# Reading the Interface Between a Minibinder and a UPF0033 Domain

Let's begin with a cysteine. It is the only one in our target sequence, taken from a UPF0033 domain-containing protein, and it sits in a loop beside a helical surface of leucines and charged side chains.

Here is the target: MIKIDVVGKDCPIPLNEFRKALRKAPTGEIIEIVGTHELSKGEIALAAEETGQEILEIDEKEGVWKIVVRKVR

And here is the starting minibinder, 90 residues long: STLERIERELAERLGERVKQEVDPERDTEDQIKMKLFDIGEELLAAAVAEAVAAAEAAGELTPAVQKEIHTRLLRVVLITEKYLYEKIMN

This is the structural model for those sequences.
């Protein structure tokens, strides 16, 4: 599992960190990313969807979101 | 519109950069993927900066417009990278 903490970070950092981790991860890897920037949350979900990855969880509580993705391709 | 022009130019620049920097006869599949990611990251940043600057100059930059700019330009990059990858590997 790869864990990414981008709490308090604004665009483009959260998206760039997610895409970088996705590029380097082996197939089957779980990527967990947590952050606070709402625009970046949407970008990460879009990037996972458009690249055909499996989104396992999207959650948000008190302004902190978490996205969990499995790399499947 | 200005955003539509930037979207079109972004897709065109992606194609041009990939043609210049990717060598289907010498690059491995992993190298092709890496180059696509790197080119897309660079050109996305430049396209977003241009679109934001244009909206700001027009007095139209709001949080909703900023979200639209980021979302639409990211979608162009992701769709175009997929198209170019499939074209290269075909």
């Amino acid at each position: 599992m790869i864990k990414i903490d981008v709490v308090g970070k604004d665009c483009p950092i959260p998206l760039n960190e997610f895409r970088k981790a996705l590029r380097k991860a082996p197939t089957g890897e779980i990527i967990e990313i947590v952050g606070t920037h709402e625009l970046s949350k949407g970008e990460i979900a879009l990037a996972a969807e458009e690249t055909g990855q499996e989104i396992l969880e999207i959650d948000e509580k008190e302004g902190v979101w978490k996205i969990v993705v499995r790399k499947v391709r | 519109s200005t955003l539509e022009r930037i979207e079109r130019e972004l897709a065109e620049r992606l194609g041009e950069r990939v043609k210049q920097e990717v060598d289907p006869e010498r690059d491995t599949e992993d190298q092709i993927k890496m180059k696509l990611f790197d080119i897309g990251e660079e050109l996305l940043a430049a396209a977003v900066a241009e679109a934001v600057a244009a909206a700001e100059a027009a007095g139209e930059l709001t949080p909703a417009v900023q979200k639209e700019i980021h979302t639409r330009l990211l979608r162009v990059v992701l769709i175009t990278e997929k198209y170019l990858y499939e074209k290269i590997m075909n």

The structures and binding effects that follow are computed predictions, and none comes from an experiment.

The binder meets the target with its second and third helices. We compare each variant with the working design, meaning the best sequence up to that point.

## Around the target's N16 and R19

We start with E81D, and the modelled interaction gets much weaker. The binder's E81, on helix 3, forms a salt bridge with the target's R19, whereas the aspartate variant cannot be placed reliably on the target. Aspartate keeps the charge but is one carbon shorter, so reach probably matters.

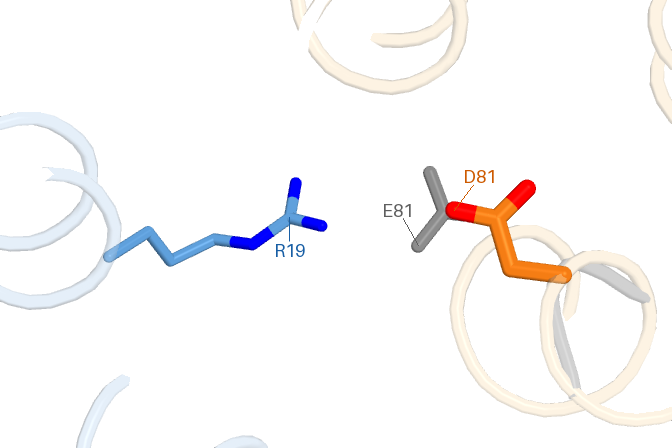
E81D laid onto the working design's pose near target R19, with the old side chain in gray, the new one in orange and the target in blue. Here and below, any dashes link polar atoms that lie close in one sampled model; some don't hold up in repeat predictions, and the text doesn't count them.

E41W gives a large predicted loss. On binder helix 2, E41 rests against the target's N16 and hydrogen-bonds to it. With tryptophan there is no convincing complex, perhaps because its double ring needs more room than this spot offers.

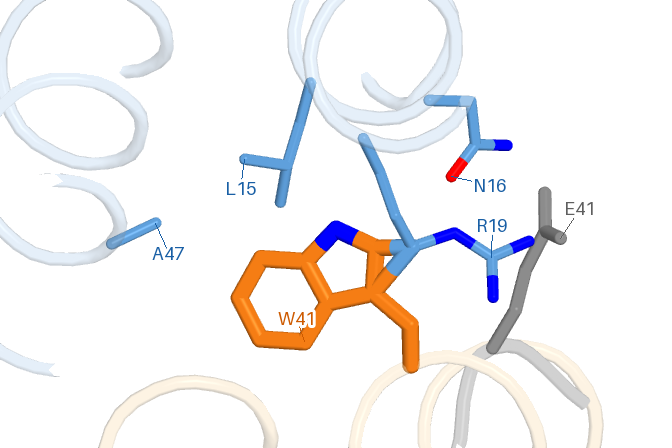
E41W with target L15, N16, R19 and A47.

With E41K/K67E, predicted affinity decreases sharply. These mutations reverse the binder's charges beside target N16 and at K67, a helix 3 residue that only grazes target L39. The binding arrangement becomes uncertain, and we cannot assign the loss to either mutation alone.

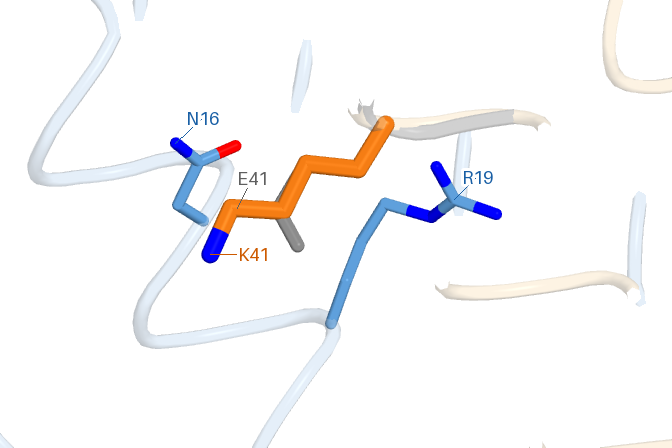
E41K overlaid on the working design's pose, beside target N16 and R19.

Next is L78W, which makes the modelled interaction far weaker. The binder's L78, on helix 3, lies against target L46, A47 and E50. Tryptophan leaves the binder without a dependable placement, and a plausible reading is that it holds the helices apart.

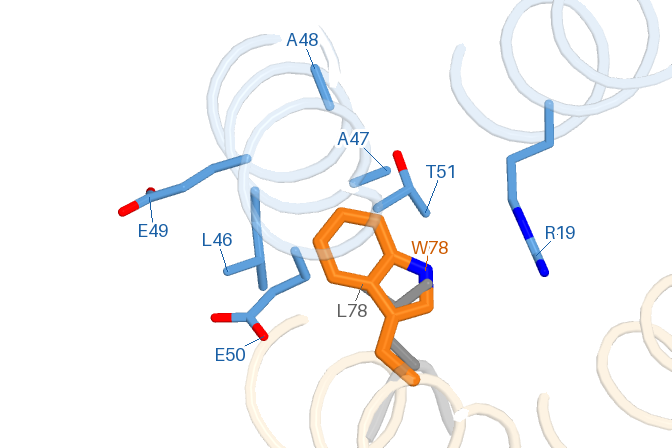
L78W superimposed on the working design's pose, with target R19 and L46 through T51.

F37R brings a large predicted loss. The binder's F37, on helix 2, lies against target R19 and R23, and arginines can offer good surfaces to an aromatic ring. An arginine in its place would probably repel them, and no trustworthy complex emerges.

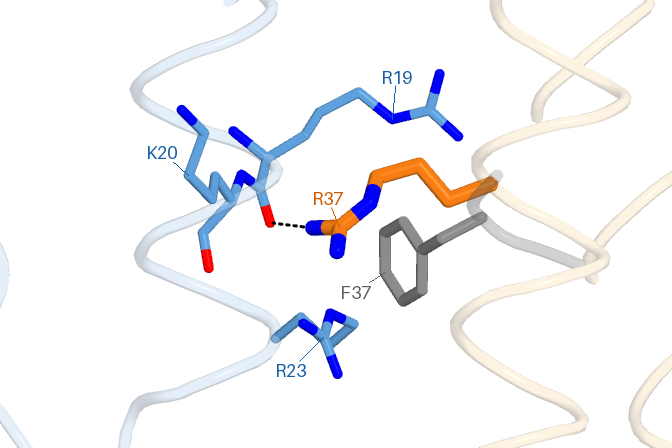
F37R among target R19, K20 and R23.

For E41F, predicted affinity decreases, though less steeply than with tryptophan. Phenylalanine cannot make glutamate's hydrogen bond to target N16, and the binder's position is unresolved. Bulk is again a possible cause.

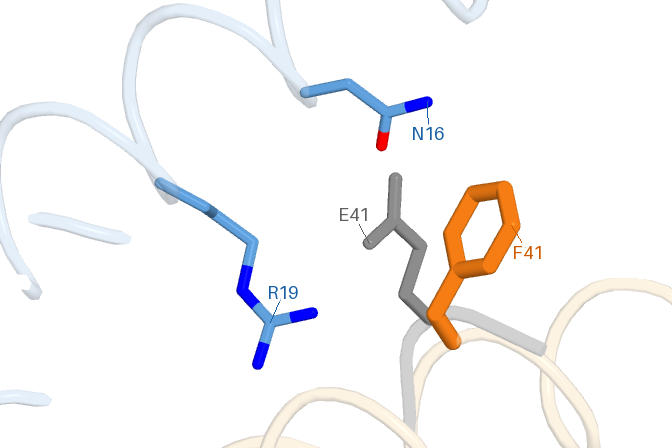
E41F next to target N16 and R19.

## Along the target helix from E43 to E50

The pair E41M/L74I makes the modelled interaction much weaker. In the working design, E41 meets target N16, while L74 on helix 3 nestles among target L15, E43 and L46. Isoleucine branches closer to the backbone and may fit differently, but with two mutations and no reliable structure, the cause stays open.

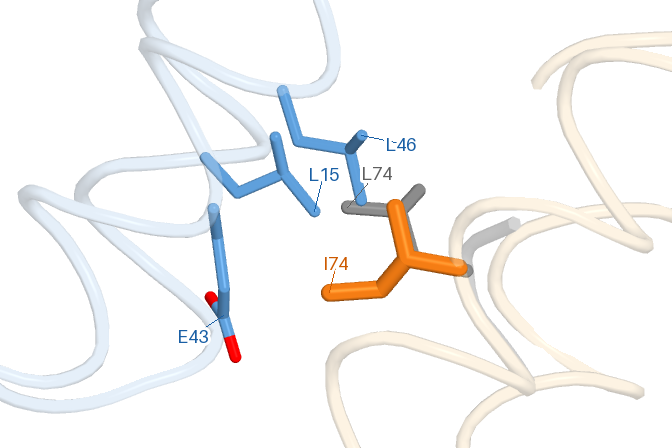
L74I with target L15, E43 and L46.

L74K on its own produces a large predicted loss. It puts a charge where the binder's leucine touches target L15 and L46, and no clear binding mode remains. Even with the target's acidic E43 nearby, burying lysine among leucines is likely to be costly.

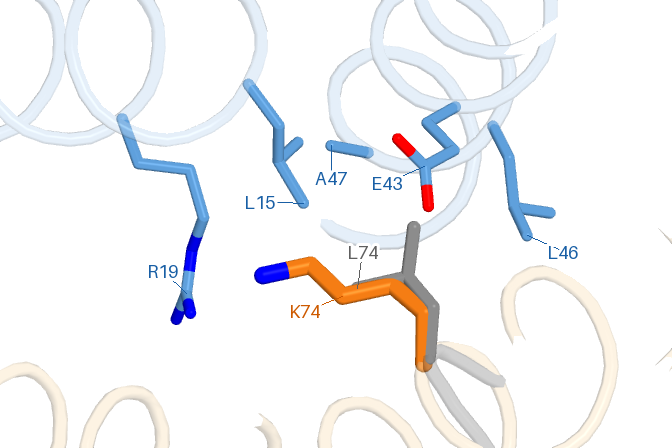
L74K laid onto the working design's pose, among target L15, R19, E43, L46 and A47.

With R75N, predicted affinity decreases greatly. The binder's R75, also on helix 3, runs along target L46 and forms a salt bridge with target E50. Asparagine is short and neutral, so it presumably does neither job, and the variant finds no well-defined position.

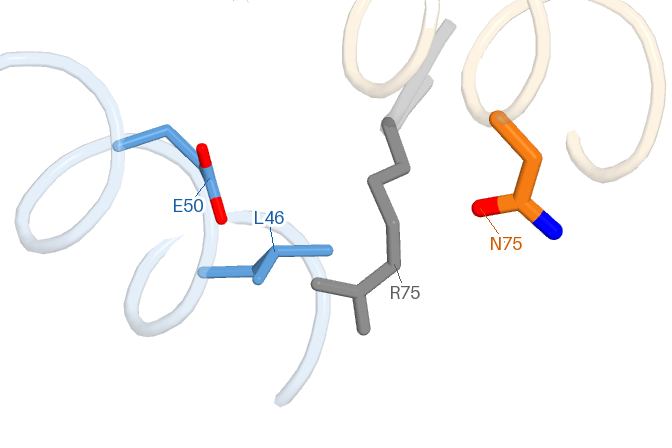
R75N beside target L46 and E50.

Now I79R, and the modelled interaction gets much stronger. On binder helix 3, I79 hardly reaches target E50, while arginine lies against it and forms a salt bridge. That pairing, close to the binder's R75, seems to outweigh a lost contact between binder L78 and target L46. We carry I79R into the working design.

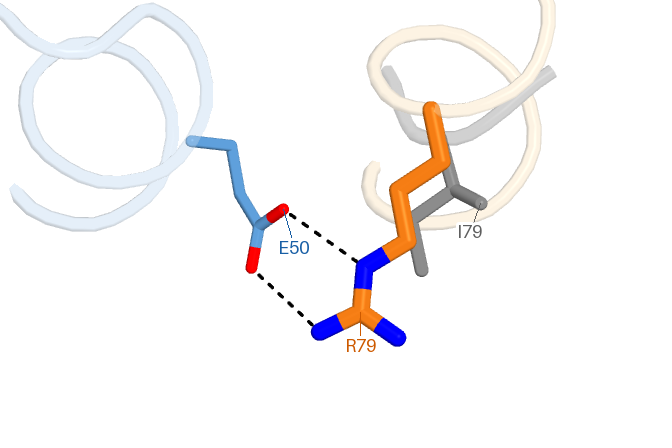
I79R and target E50.

## The flanks at target R23 and C11

M34Q/Y85F yields a predicted gain. On binder helix 2, M34 leans on target R23, and glutamine keeps that contact while adding a hydrogen bond. The binder's D30 also gains a salt bridge to R23. Position 85 on helix 3 has no steady target contact before or after. The polar contacts are a tempting explanation, but neither mutation is tested alone. Both join the working design.

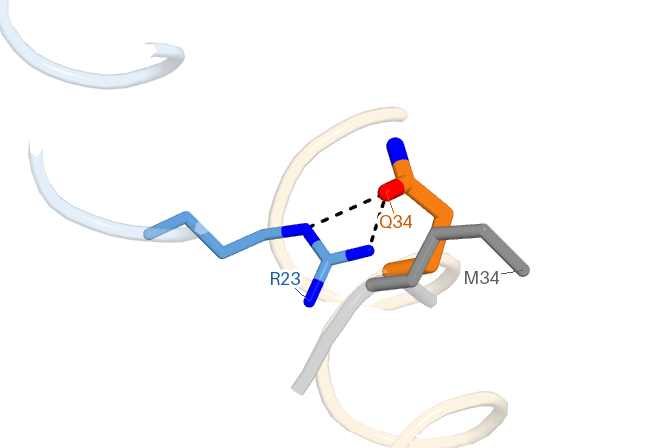
M34Q beside target R23.

H70K sharply decreases predicted affinity. The binder's H70, on helix 3, touches target L39 and our loop cysteine, C11, and hydrogen-bonds to target E43. Lysine keeps the packing but loses the hydrogen bond, and a new contact between binder K67 and target L39 does not compensate. Apparently, positive charge is no substitute for a well-placed donor.

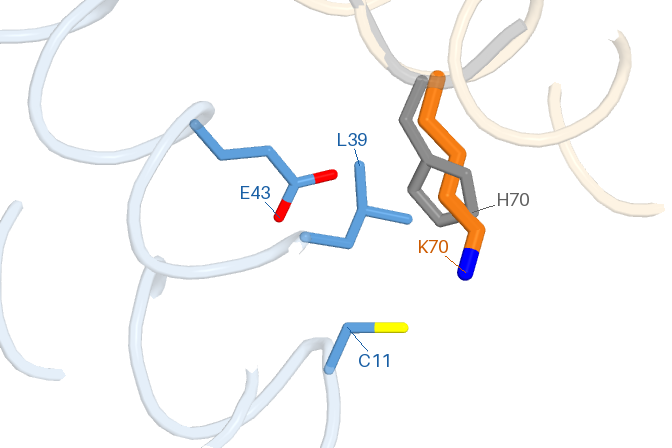
H70K with target C11, L39 and E43.

At the same position, H70Y gives a large predicted loss. Tyrosine offers a ring and a donor, yet the complex can no longer be modelled with confidence. Its hydroxyl lies farther out than histidine's nitrogens, which may spoil the geometry with target E43.

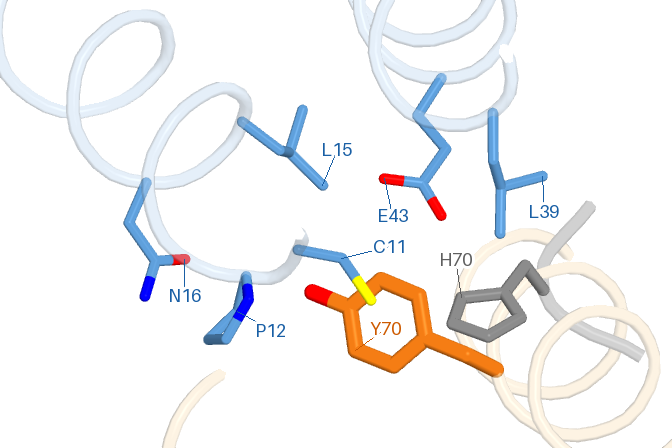
H70Y among target C11, P12, L15, N16, L39 and E43.

## Across the target's helical face

With L78Y, the modelled interaction gets far weaker. The binder's leucine at this stage contacts target A47 and E50, and the tyrosine variant has no credible docking. As with tryptophan, a large ring appears not to fit.

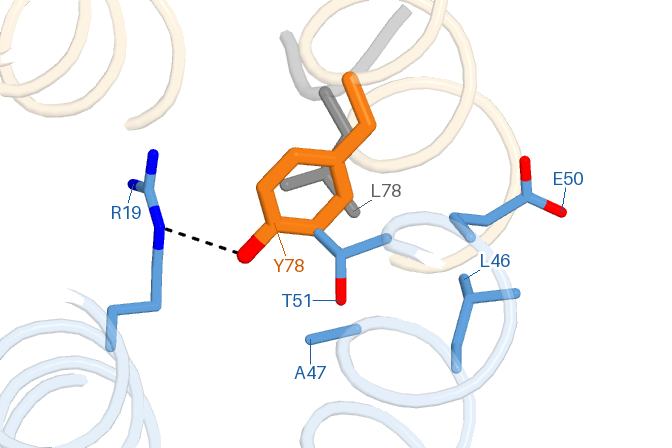
L78Y with target R19, L46, A47, E50 and T51.

E41A increases predicted affinity. Alanine gives up the hydrogen bond to target N16 and only brushes that residue. Meanwhile, binder F37 comes to rest on N16, and binder R75 gains packing against target E50. A small side chain may let the surfaces settle together, which would fit the losses with larger residues here. E41A goes into the working design.

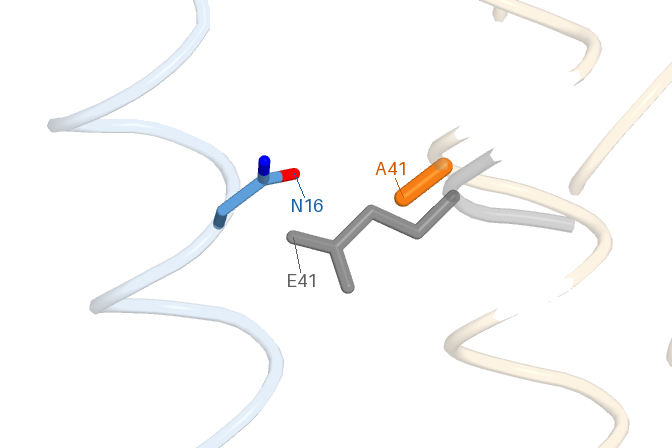
E41A next to target N16.

L78I leaves predicted affinity essentially unchanged. The binder's leucine now touches target R19, A47 and E50, and isoleucine retains A47 and E50. A nonpolar side chain of the same size seems to be tolerated. The working design keeps leucine.

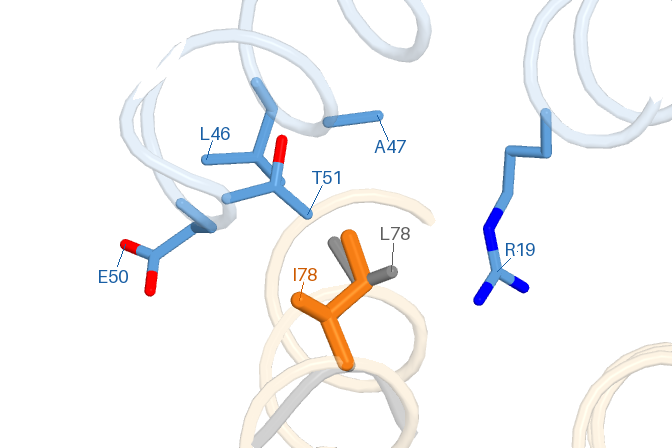
L78I with target R19, L46, A47, E50 and T51.

For R75K/L78K, the predicted loss is large. One mutation alters a binder residue salt-bridged to target E50, and the other puts a charge where leucine meets target R19, A47 and E50. No reliable arrangement results. Burying lysine near R19 could be responsible, but we cannot separate the two effects.

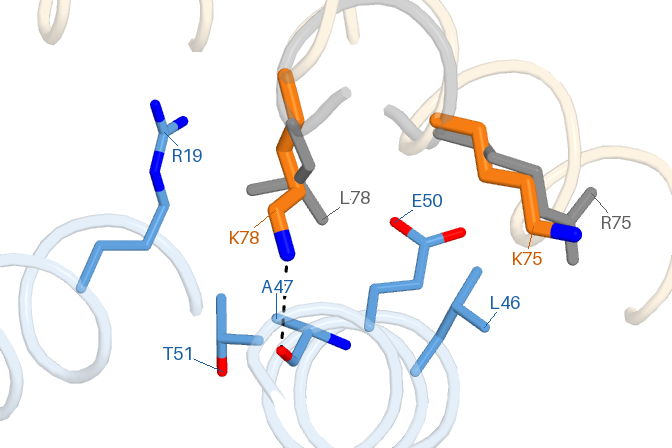
R75K/L78K among target R19, L46, A47, E50 and T51.

H70E makes the modelled interaction much weaker. The binder's histidine sits against target L39 and hydrogen-bonds to target E43, while the glutamate variant has no settled placement. Like charges would face each other, so repulsion probably adds to the cost of removing the donor.

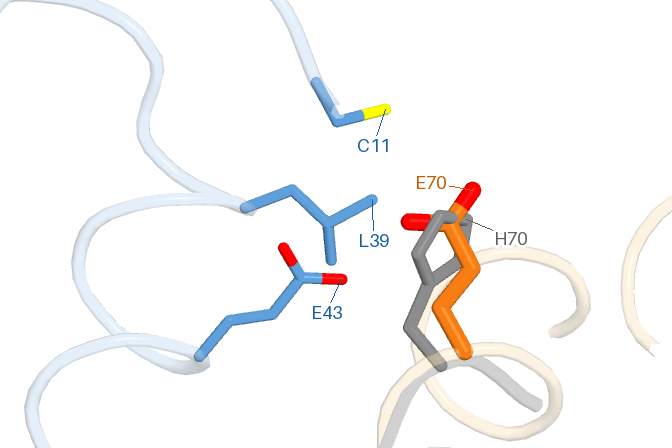
H70E with target C11, L39 and E43.

## The whole interface

The best design in the series carries M34Q/E41A/I79R/Y85F. It shows a large predicted gain over the start, and its interface is modelled with confidence.

Its sequence is: STLERIERELAERLGERVKQEVDPERDTEDQIKQKLFDIGAELLAAAVAEAVAAAEAAGELTPAVQKEIHTRLLRVVLRTEKYLFEKIMN

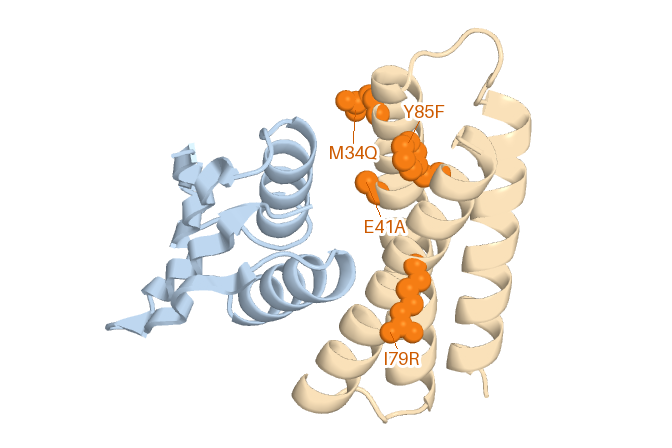
The final complex, with the target in pale blue, the binder in pale orange and side chains that differ from the start as orange spheres.

So what does this target want from a binder? On helix 3, the predictions favor medium-sized nonpolar side chains: leucine at 74 against target L15, E43 and L46, and leucine or isoleucine at 78 against target A47 and E50. Around them, they favor polar partners with the reach to pair up: histidine at 70 for target E43, arginines at 75 and 79 for target E50, and glutamate at 81 for target R19.

On helix 2, they favor phenylalanine at 37, which ends up against target N16, R19 and K20, and a small alanine at 41. Glutamine at 34 supplies a hydrogen bond to target R23, though its predicted benefit is seen only together with Y85F.

The predictions argue against large rings at binder positions 41 and 78, positive charge at 37 or 74, shorter side chains at 75 and 81, and trading H70 for lysine, tyrosine or glutamate.